Student: The target is receptor-like protein kinase 2: MAAGNVYSFGVILLELLTGKPAVTDGMELVKWVLSNPTNQDYILDFNVSRTSEAIRNHMLAILNIALVCVSTSPEARPTMKSVLEMLLNTR

The starting nanobody is: QVQLQESGGGLVQPGGSLRLSCAASGSISSRYRAGWYRQAPGKQREPVAISSGYGITTYAEPVKGRFTISRDNAQNKVYLQMNSLKPEDTAVYYCWLLNTRSGEQSWGQGTQVTVSS

Structure prediction before any mutation:
């Protein structure tokens, strides 16, 4: 499977998680997400994440998936099958 | 650059358990996402379990409820507890770290897990 398709999907996941639009193929969004290394829940869309702790934790579990999808190393990016399998696990 | 070394692999019967351990050569911290990937014969390496620096975990569907990732940042260790093992879990398992600040990744050498009757 093409590694670029997984990267683009990861950017879409980041848009959904942060509530921020992706620009320039998502490079600015990816950089912004990575610059928050100690408190990843600050990047989450506050209007959604504050709804409940369960929703916030679910969003953080999806963030794990998004970050492997946008890995700078293509061989570390999962296949789309693996991405979908992981997403099913987070519900 | 952090060096990773896996241990705990081996041959086990279906239904059995194994605990993989991954020792990191340097300090790991909450800025590292940790994970386990596996590569079965003829397949692409794929993530199995991921843990954020604050303990949020994500698992691949085939291992749901059977595998548990954990980490001990004080001892620079990452673990994968594997229960109810099936023949389809046979693979080389790789420890993985992502430095979330730099985007740098580190991989172990891999440890073979074989599930066979």
């Amino acid at each position: 499977m093409a590694a670029g398709n997984v990267y683009s999907f990861g950017v879409i996941l980041l848009e959904l998680l942060t509530g921020k639009p992706a620009v320039t193929d998502g490079m600015e969004l990816v950089k912004w997400v990575l610059s928050n290394p100690t408190n990843q829940d600050y990047i989450l869309d506050f209007n959604v994440s504050r709804t409940s702790e369960a929703i916030r934790n679910h969003m953080l579990a999806i963030l794990n998936i998004a970050l492997v999808c946008v890995s700078t190393s293509p061989e570390a990016r999962p296949t789309m099958k693996s991405v979908l399998e992981m997403l099913l696990n987070t519900r | 650059q952090v060096q990773l070394q896996e241990s705990g692999g081996g041959l086990v019967q279906p239904g059995g358990s194994l605990r993989l351990s991954c020792a990191a050569s340097g300090s790991i911290s909450s800025r590292y996402r940790a994970g386990w990937y596996r590569q079965a014969p003829g397949k692409q390496r794929e993530p199995v379990a991921i843990s954020s620096g604050y303990g949020i975990t994500t698992y691949a569907e085939p291992v749901k409820g059977r595998f548990t990732i954990s980490r001990d940042n004080a001892q620079n260790k990452v673990y994968l507890q594997m229960n109810s093992l099936k023949p389809e879990d046979t693979a080389v398992y790789y420890c993985w770290l992502l430095n979330t600040r730099s985007g740098e990744q580190s991989w172990g050498q891999g440890t073979q897990v074989t599930v066979s009757s």

The structures and effects here are computed predictions, with no binding measurements behind them.

Numbering each chain sequentially, binder Arg33 in CDR1 hydrogen-bonds to target Gln40 and Asn64, while Ile56 in CDR2 rests against target Leu60 and Ala61. Is mutating arginine 33 to leucine and isoleucine 56 to serine likely to hurt the interaction?

Tutor: Yes, it likely hurts badly, and no reliable pose emerges. Leucine cannot form arginine's hydrogen bonds and serine offers little hydrophobic surface, so either could be responsible.

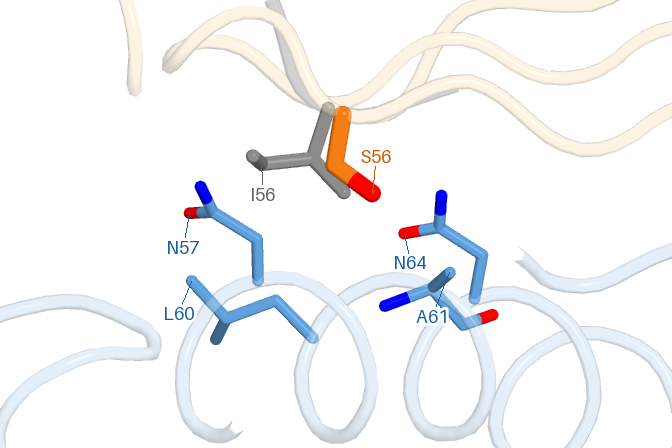
Isoleucine 56 to serine near target Leu60, Ala61 and Asn64, with the old side chain gray, the new orange and the target's residues blue. Each close-up shows one of several predicted models, with close polar atoms joined by dashes; the text follows the consensus of the predictions, so the two can differ.

Student: Binder Thr58 hydrogen-bonds to target Asn64 and the Ala61 backbone, and contacts Ile65 and Met86. Does threonine 58 to leucine leave predicted affinity intact?

Tutor: No, it drops sharply, and the binder cannot be placed with confidence. This spot probably needs threonine's hydroxyl and compact shape.

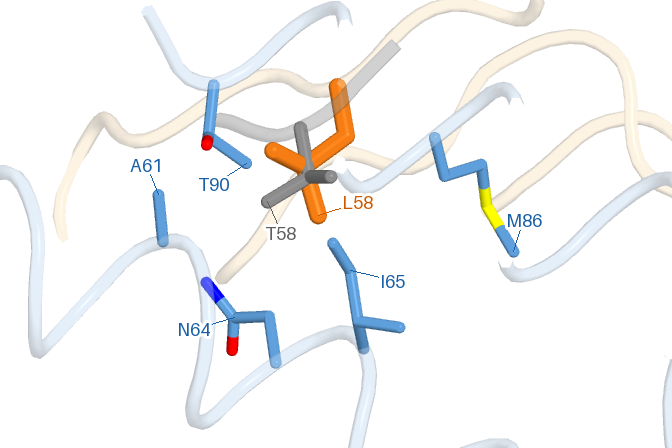
Threonine 58 to leucine among target Ala61, Asn64, Ile65 and Met86.

Student: Binder Ile50 lies against target Asn64 and Val68, and binder Thr57 grazes Ala61 and Asn64. What would you expect isoleucine 50 to glutamine with threonine 57 to serine to do to binding?

Tutor: Probably weaken it greatly, leaving the pose uncertain. A polar amide may suit Val68 poorly, though the mutations aren't separated.

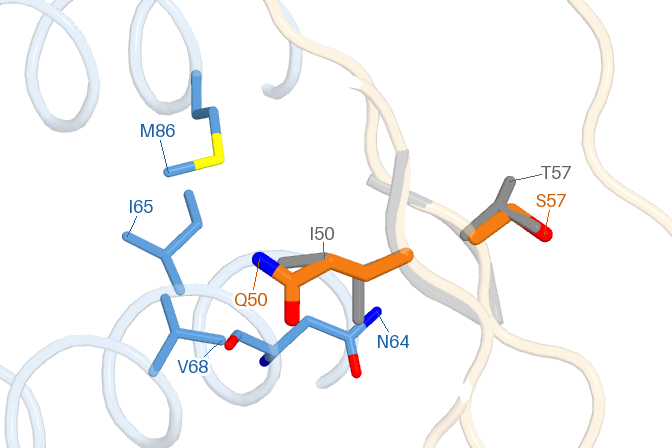
Isoleucine 50 to glutamine and threonine 57 to serine, overlaid on the earlier pose near target Asn64 and Val68.

Student: At those neighboring binder threonines, what is the expected outcome of threonine 57 to arginine with threonine 58 to valine?

Tutor: Probably much diminished binding, without a dependable pose. Valine keeps threonine's shape but lacks its hydroxyl, which fits a need for hydrogen bonding at 58, although the bulky arginine could also interfere.

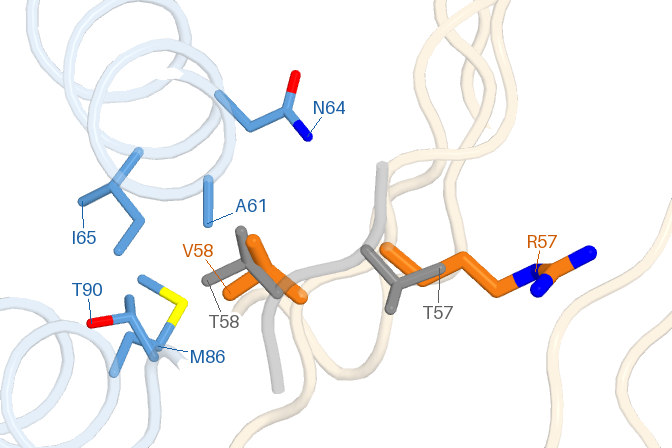
Threonine 57 to arginine and threonine 58 to valine near target Ala61, Asn64 and Met86.

Student: Binder Tyr54 hydrogen-bonds to the target's Thr38 backbone, and binder Tyr59 uses its own backbone to bond to Asn89. Is tyrosine 54 to histidine with tyrosine 59 to threonine likely to hurt?

Tutor: No, it should actually help, and this variant becomes the incumbent. His54 only brushes target Thr38 and Asn39, but Thr59 adds a side-chain hydrogen bond to Asn89. That plausibly explains the gain, though neither mutation appears alone.

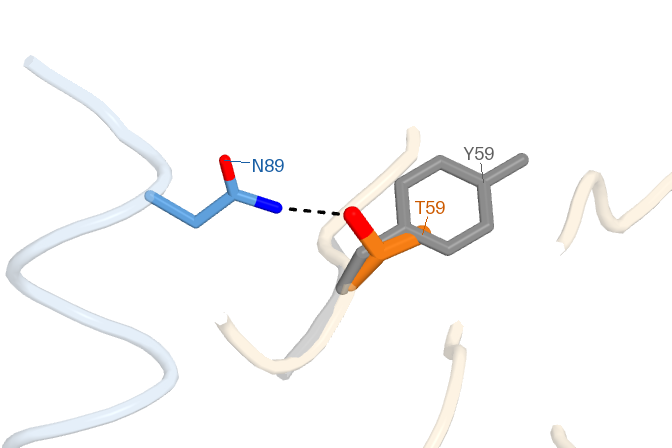
Tyrosine 59 to threonine beside target Asn89.

Student: Binder Ile50 meets target Asn64 and Val68, while Thr100 in CDR3 skims target Leu34. Does isoleucine 50 to leucine with threonine 100 to serine leave predicted affinity intact?

Tutor: It actually increases, so both mutations carry forward. Leu50 keeps the same partners and Ser100 settles against target Pro37, although binder Arg33 loses its bond to Gln40. Leucine's branching may fit better, but this pair alone cannot assign credit.

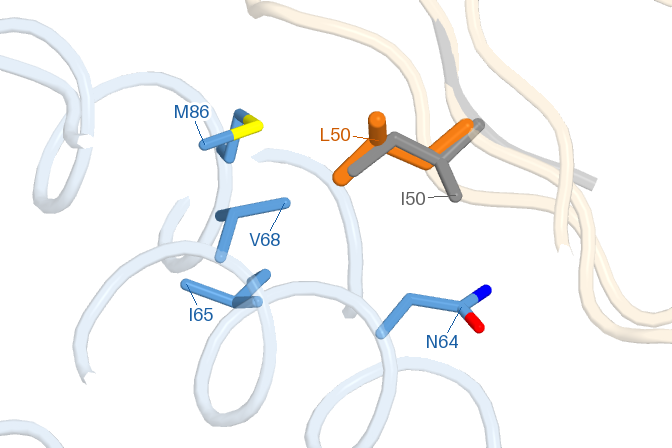
Isoleucine 50 to leucine near target Asn64, Val68 and Met86.

Student: Binder Arg33 still bonds to target Asn64 and leans on Leu67. What should arginine 33 to glutamine do to binding?

Tutor: Probably weaken it. Glutamine keeps both contacts and even adds a hydrogen bond to the Asn64 backbone, so the contacts don't explain the loss.

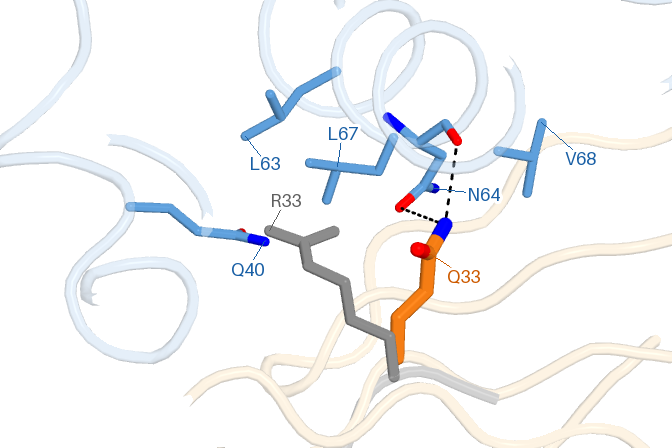
Arginine 33 to glutamine near target Gln40, Asn64 and Leu67.

Student: Binder Ser51 in CDR2 lightly touches target Asn64, as Leu98 in CDR3 does target Leu34. What is the expected outcome of serine 51 to proline with leucine 98 to valine?

Tutor: Probably greatly diminished binding, with no trustworthy pose. Such light contacts explain little, but proline might distort the start of CDR2.

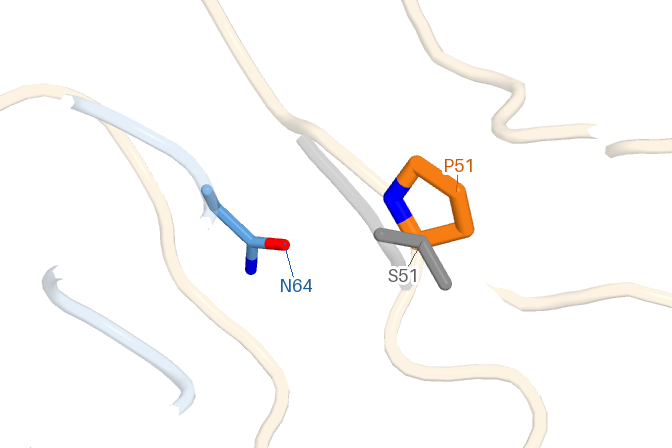
Serine 51 to proline, overlaid on the earlier pose beside target Asn64.

Student: Binder Ser30 in CDR1 grazes target Pro37 and Thr38, while Ile56 nestles against Asn57, Leu60 and Ala61. Is serine 30 to glycine with isoleucine 56 to leucine likely to hurt?

Tutor: Yes, probably severely, and the placement becomes unreliable. That helical patch may require isoleucine's particular shape, or glycine may loosen CDR1.

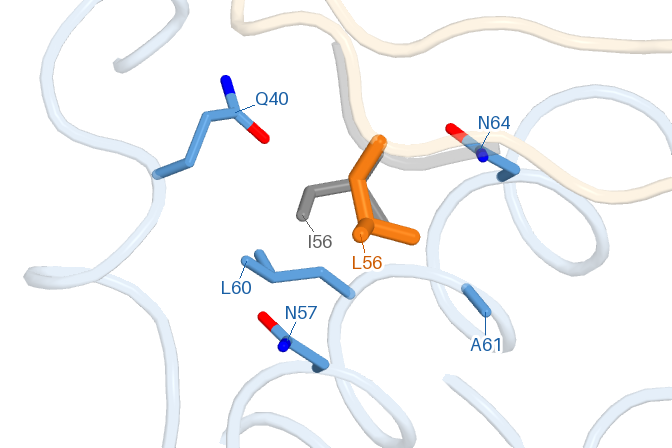
Isoleucine 56 to leucine near target Asn57, Leu60 and Ala61.

Student: Binder Leu98 just reaches target Leu34. Does leucine 98 to phenylalanine leave predicted affinity intact?

Tutor: Yes, it is about the same, so the incumbent stays. The ring makes fuller contact with Leu34, which apparently adds little.

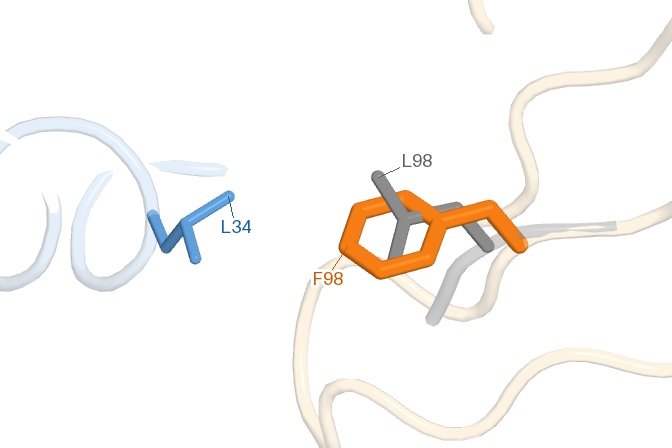
Leucine 98 to phenylalanine beside target Leu34.

Student: Binder Thr59 bonds to target Asn89 through backbone and side chain. What should threonine 59 to serine do to binding?

Tutor: Probably nothing, and we keep threonine. Serine preserves those bonds, though binder Thr58 loses contact with target Met86. The hydroxyl seems to matter more than the methyl.

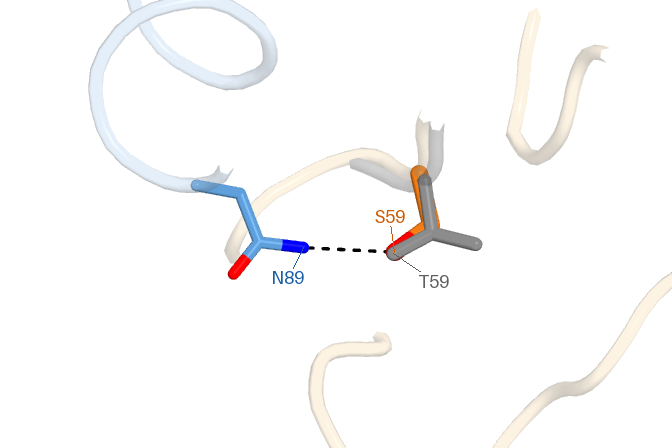
Threonine 59 to serine beside target Asn89.

Student: Binder Thr57 remains peripheral, while Thr58 bonds to target Ala61 and Asn64. What is the expected outcome of threonine 57 to isoleucine with threonine 58 to tyrosine?

Tutor: Probably far weaker binding, with no credible pose. Tyrosine's hydroxyl sits at the end of a large ring, likely unable to replace threonine's, though Ile57 may contribute.

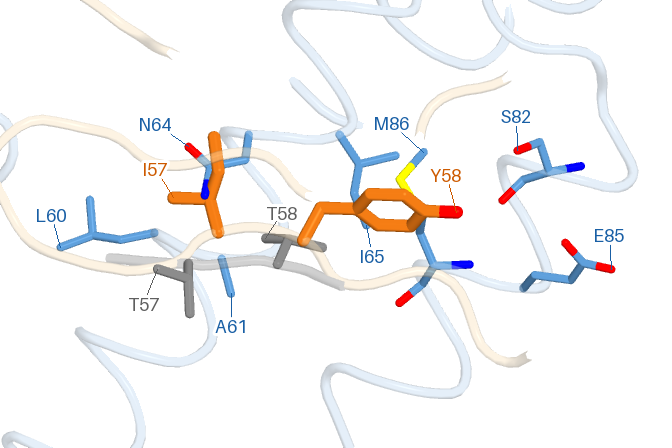
Threonine 57 to isoleucine and threonine 58 to tyrosine, overlaid on the earlier pose near target Ala61, Asn64 and Met86.

Student: Binder Gly103 in CDR3 has no consistent target contact. Is glycine 103 to methionine likely to hurt?

Tutor: No, the interaction probably stays the same, and the incumbent stands. Methionine reaches target Lys31 and Leu34, while binder Arg31 gains contact with Pro37 and binder Glu46 with Ser82. Again, covering Leu34 seems to earn little.

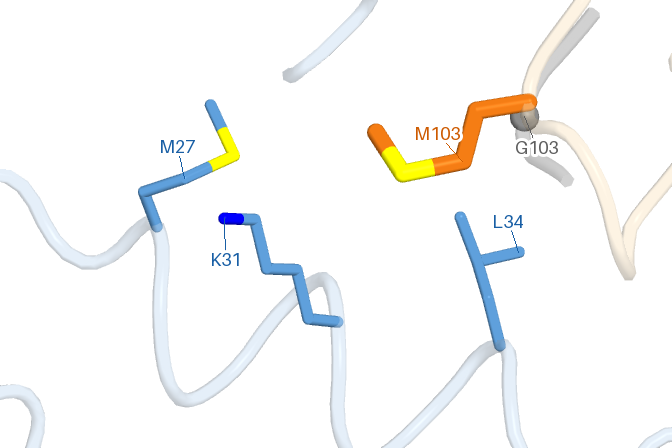
Glycine 103 to methionine near target Lys31 and Leu34.

Student: Binder Ser51 only skims target Asn64. Does serine 51 to proline, by itself, leave predicted affinity intact?

Tutor: No, it drops steeply. Proline still grazes Asn64, but a backbone hydrogen bond between binder Glu61 and target Glu85 disappears. Proline's rigid ring and missing amide hydrogen may disturb CDR2, which could also account for the earlier result with Val98.

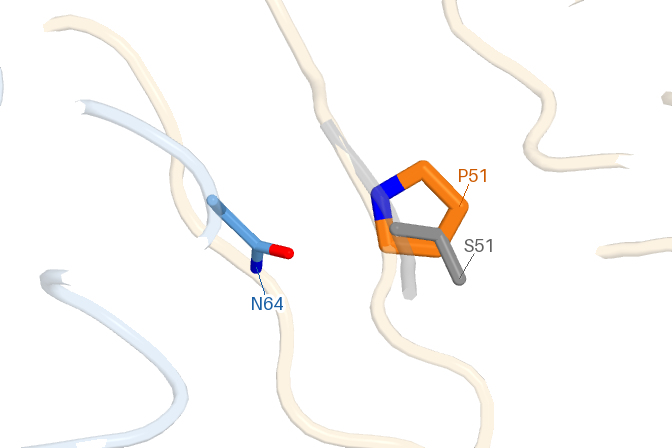
Serine 51 to proline beside target Asn64.

Student: Binder Ser100 rests on target Pro37. What should reverting serine 100 to threonine do to binding?

Tutor: Probably nothing, so serine stays. Threonine trades Pro37 for a light touch on Leu34. This suggests Leu50 supplied the earlier paired gain.

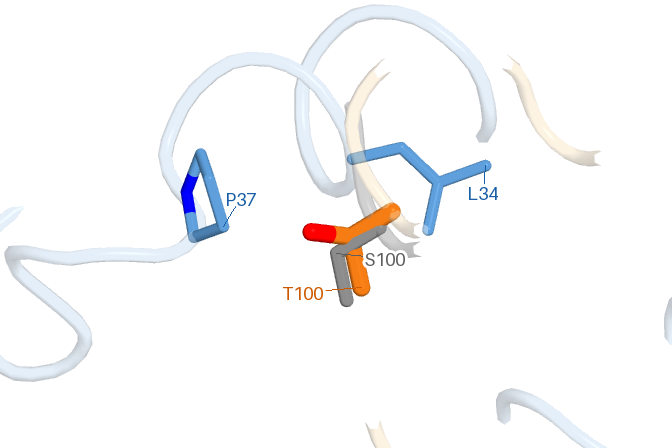
Serine 100 to threonine near target Leu34 and Pro37.

Student: Binder Arg101 in CDR3 brushes target Leu34 and Pro37. What is the expected outcome of arginine 101 to proline?

Tutor: Probably improved binding, making this the incumbent. Pro101 sits against target Pro37, as does binder Arg31, and binder Ser100 now hydrogen-bonds to the Leu34 backbone. Proline may hold this loop in a shape that fits.

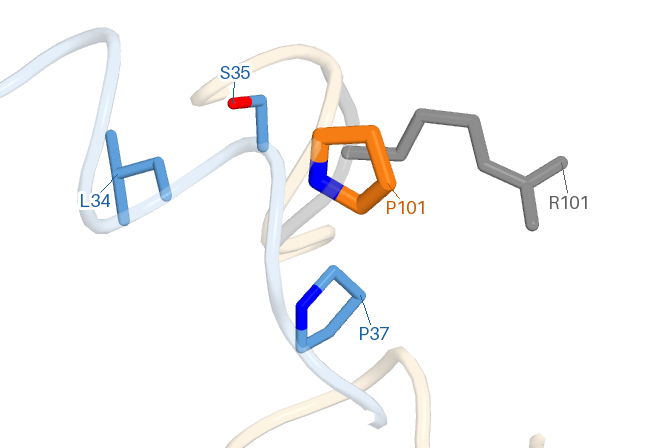
Arginine 101 to proline near target Leu34, Ser35 and Pro37.

Student: Which design is best overall?

Tutor: That one, carrying Leu50, His54, Thr59, Ser100 and Pro101. It is predicted to bind far better than the start, with a confidently modelled interface: QVQLQESGGGLVQPGGSLRLSCAASGSISSRYRAGWYRQAPGKQREPVALSSGHGITTTAEPVKGRFTISRDNAQNKVYLQMNSLKPEDTAVYYCWLLNSPSGEQSWGQGTQVTVSS

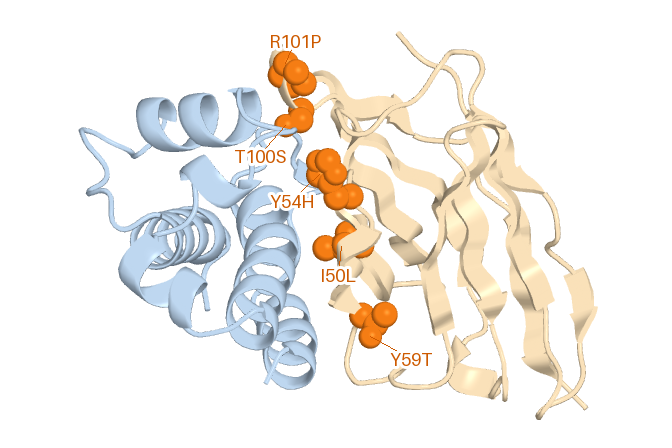
The final complex, with the target pale blue, the binder pale orange and side chains that differ from the start as orange spheres.

Student: What does this target want from a binder?

Tutor: The predictions favor a close fit between CDR2 and the target helix bearing Ala61, Asn64 and Val68. On the binder, that means hydrophobic leucine at 50, threonine's compact hydrogen-bonding side chain at 58, and probably isoleucine at 56, although its replacements never appear alone. They also favor arginine at 33 for target Asn64 and Leu67, a small hydroxyl residue at 59 for Asn89, and proline at 101 against Pro37.

Unmutated framework residues, including binder Tyr37, Arg45 and Pro47, extend the modelled interface over target Glu75 to Pro78, but their preferences remain untested.

The predictions argue against proline at binder position 51 and replacing Thr58, and more tentatively against a polar residue at 50. Extra hydrophobic bulk aimed at target Leu34 is tolerated but brings no expected gain.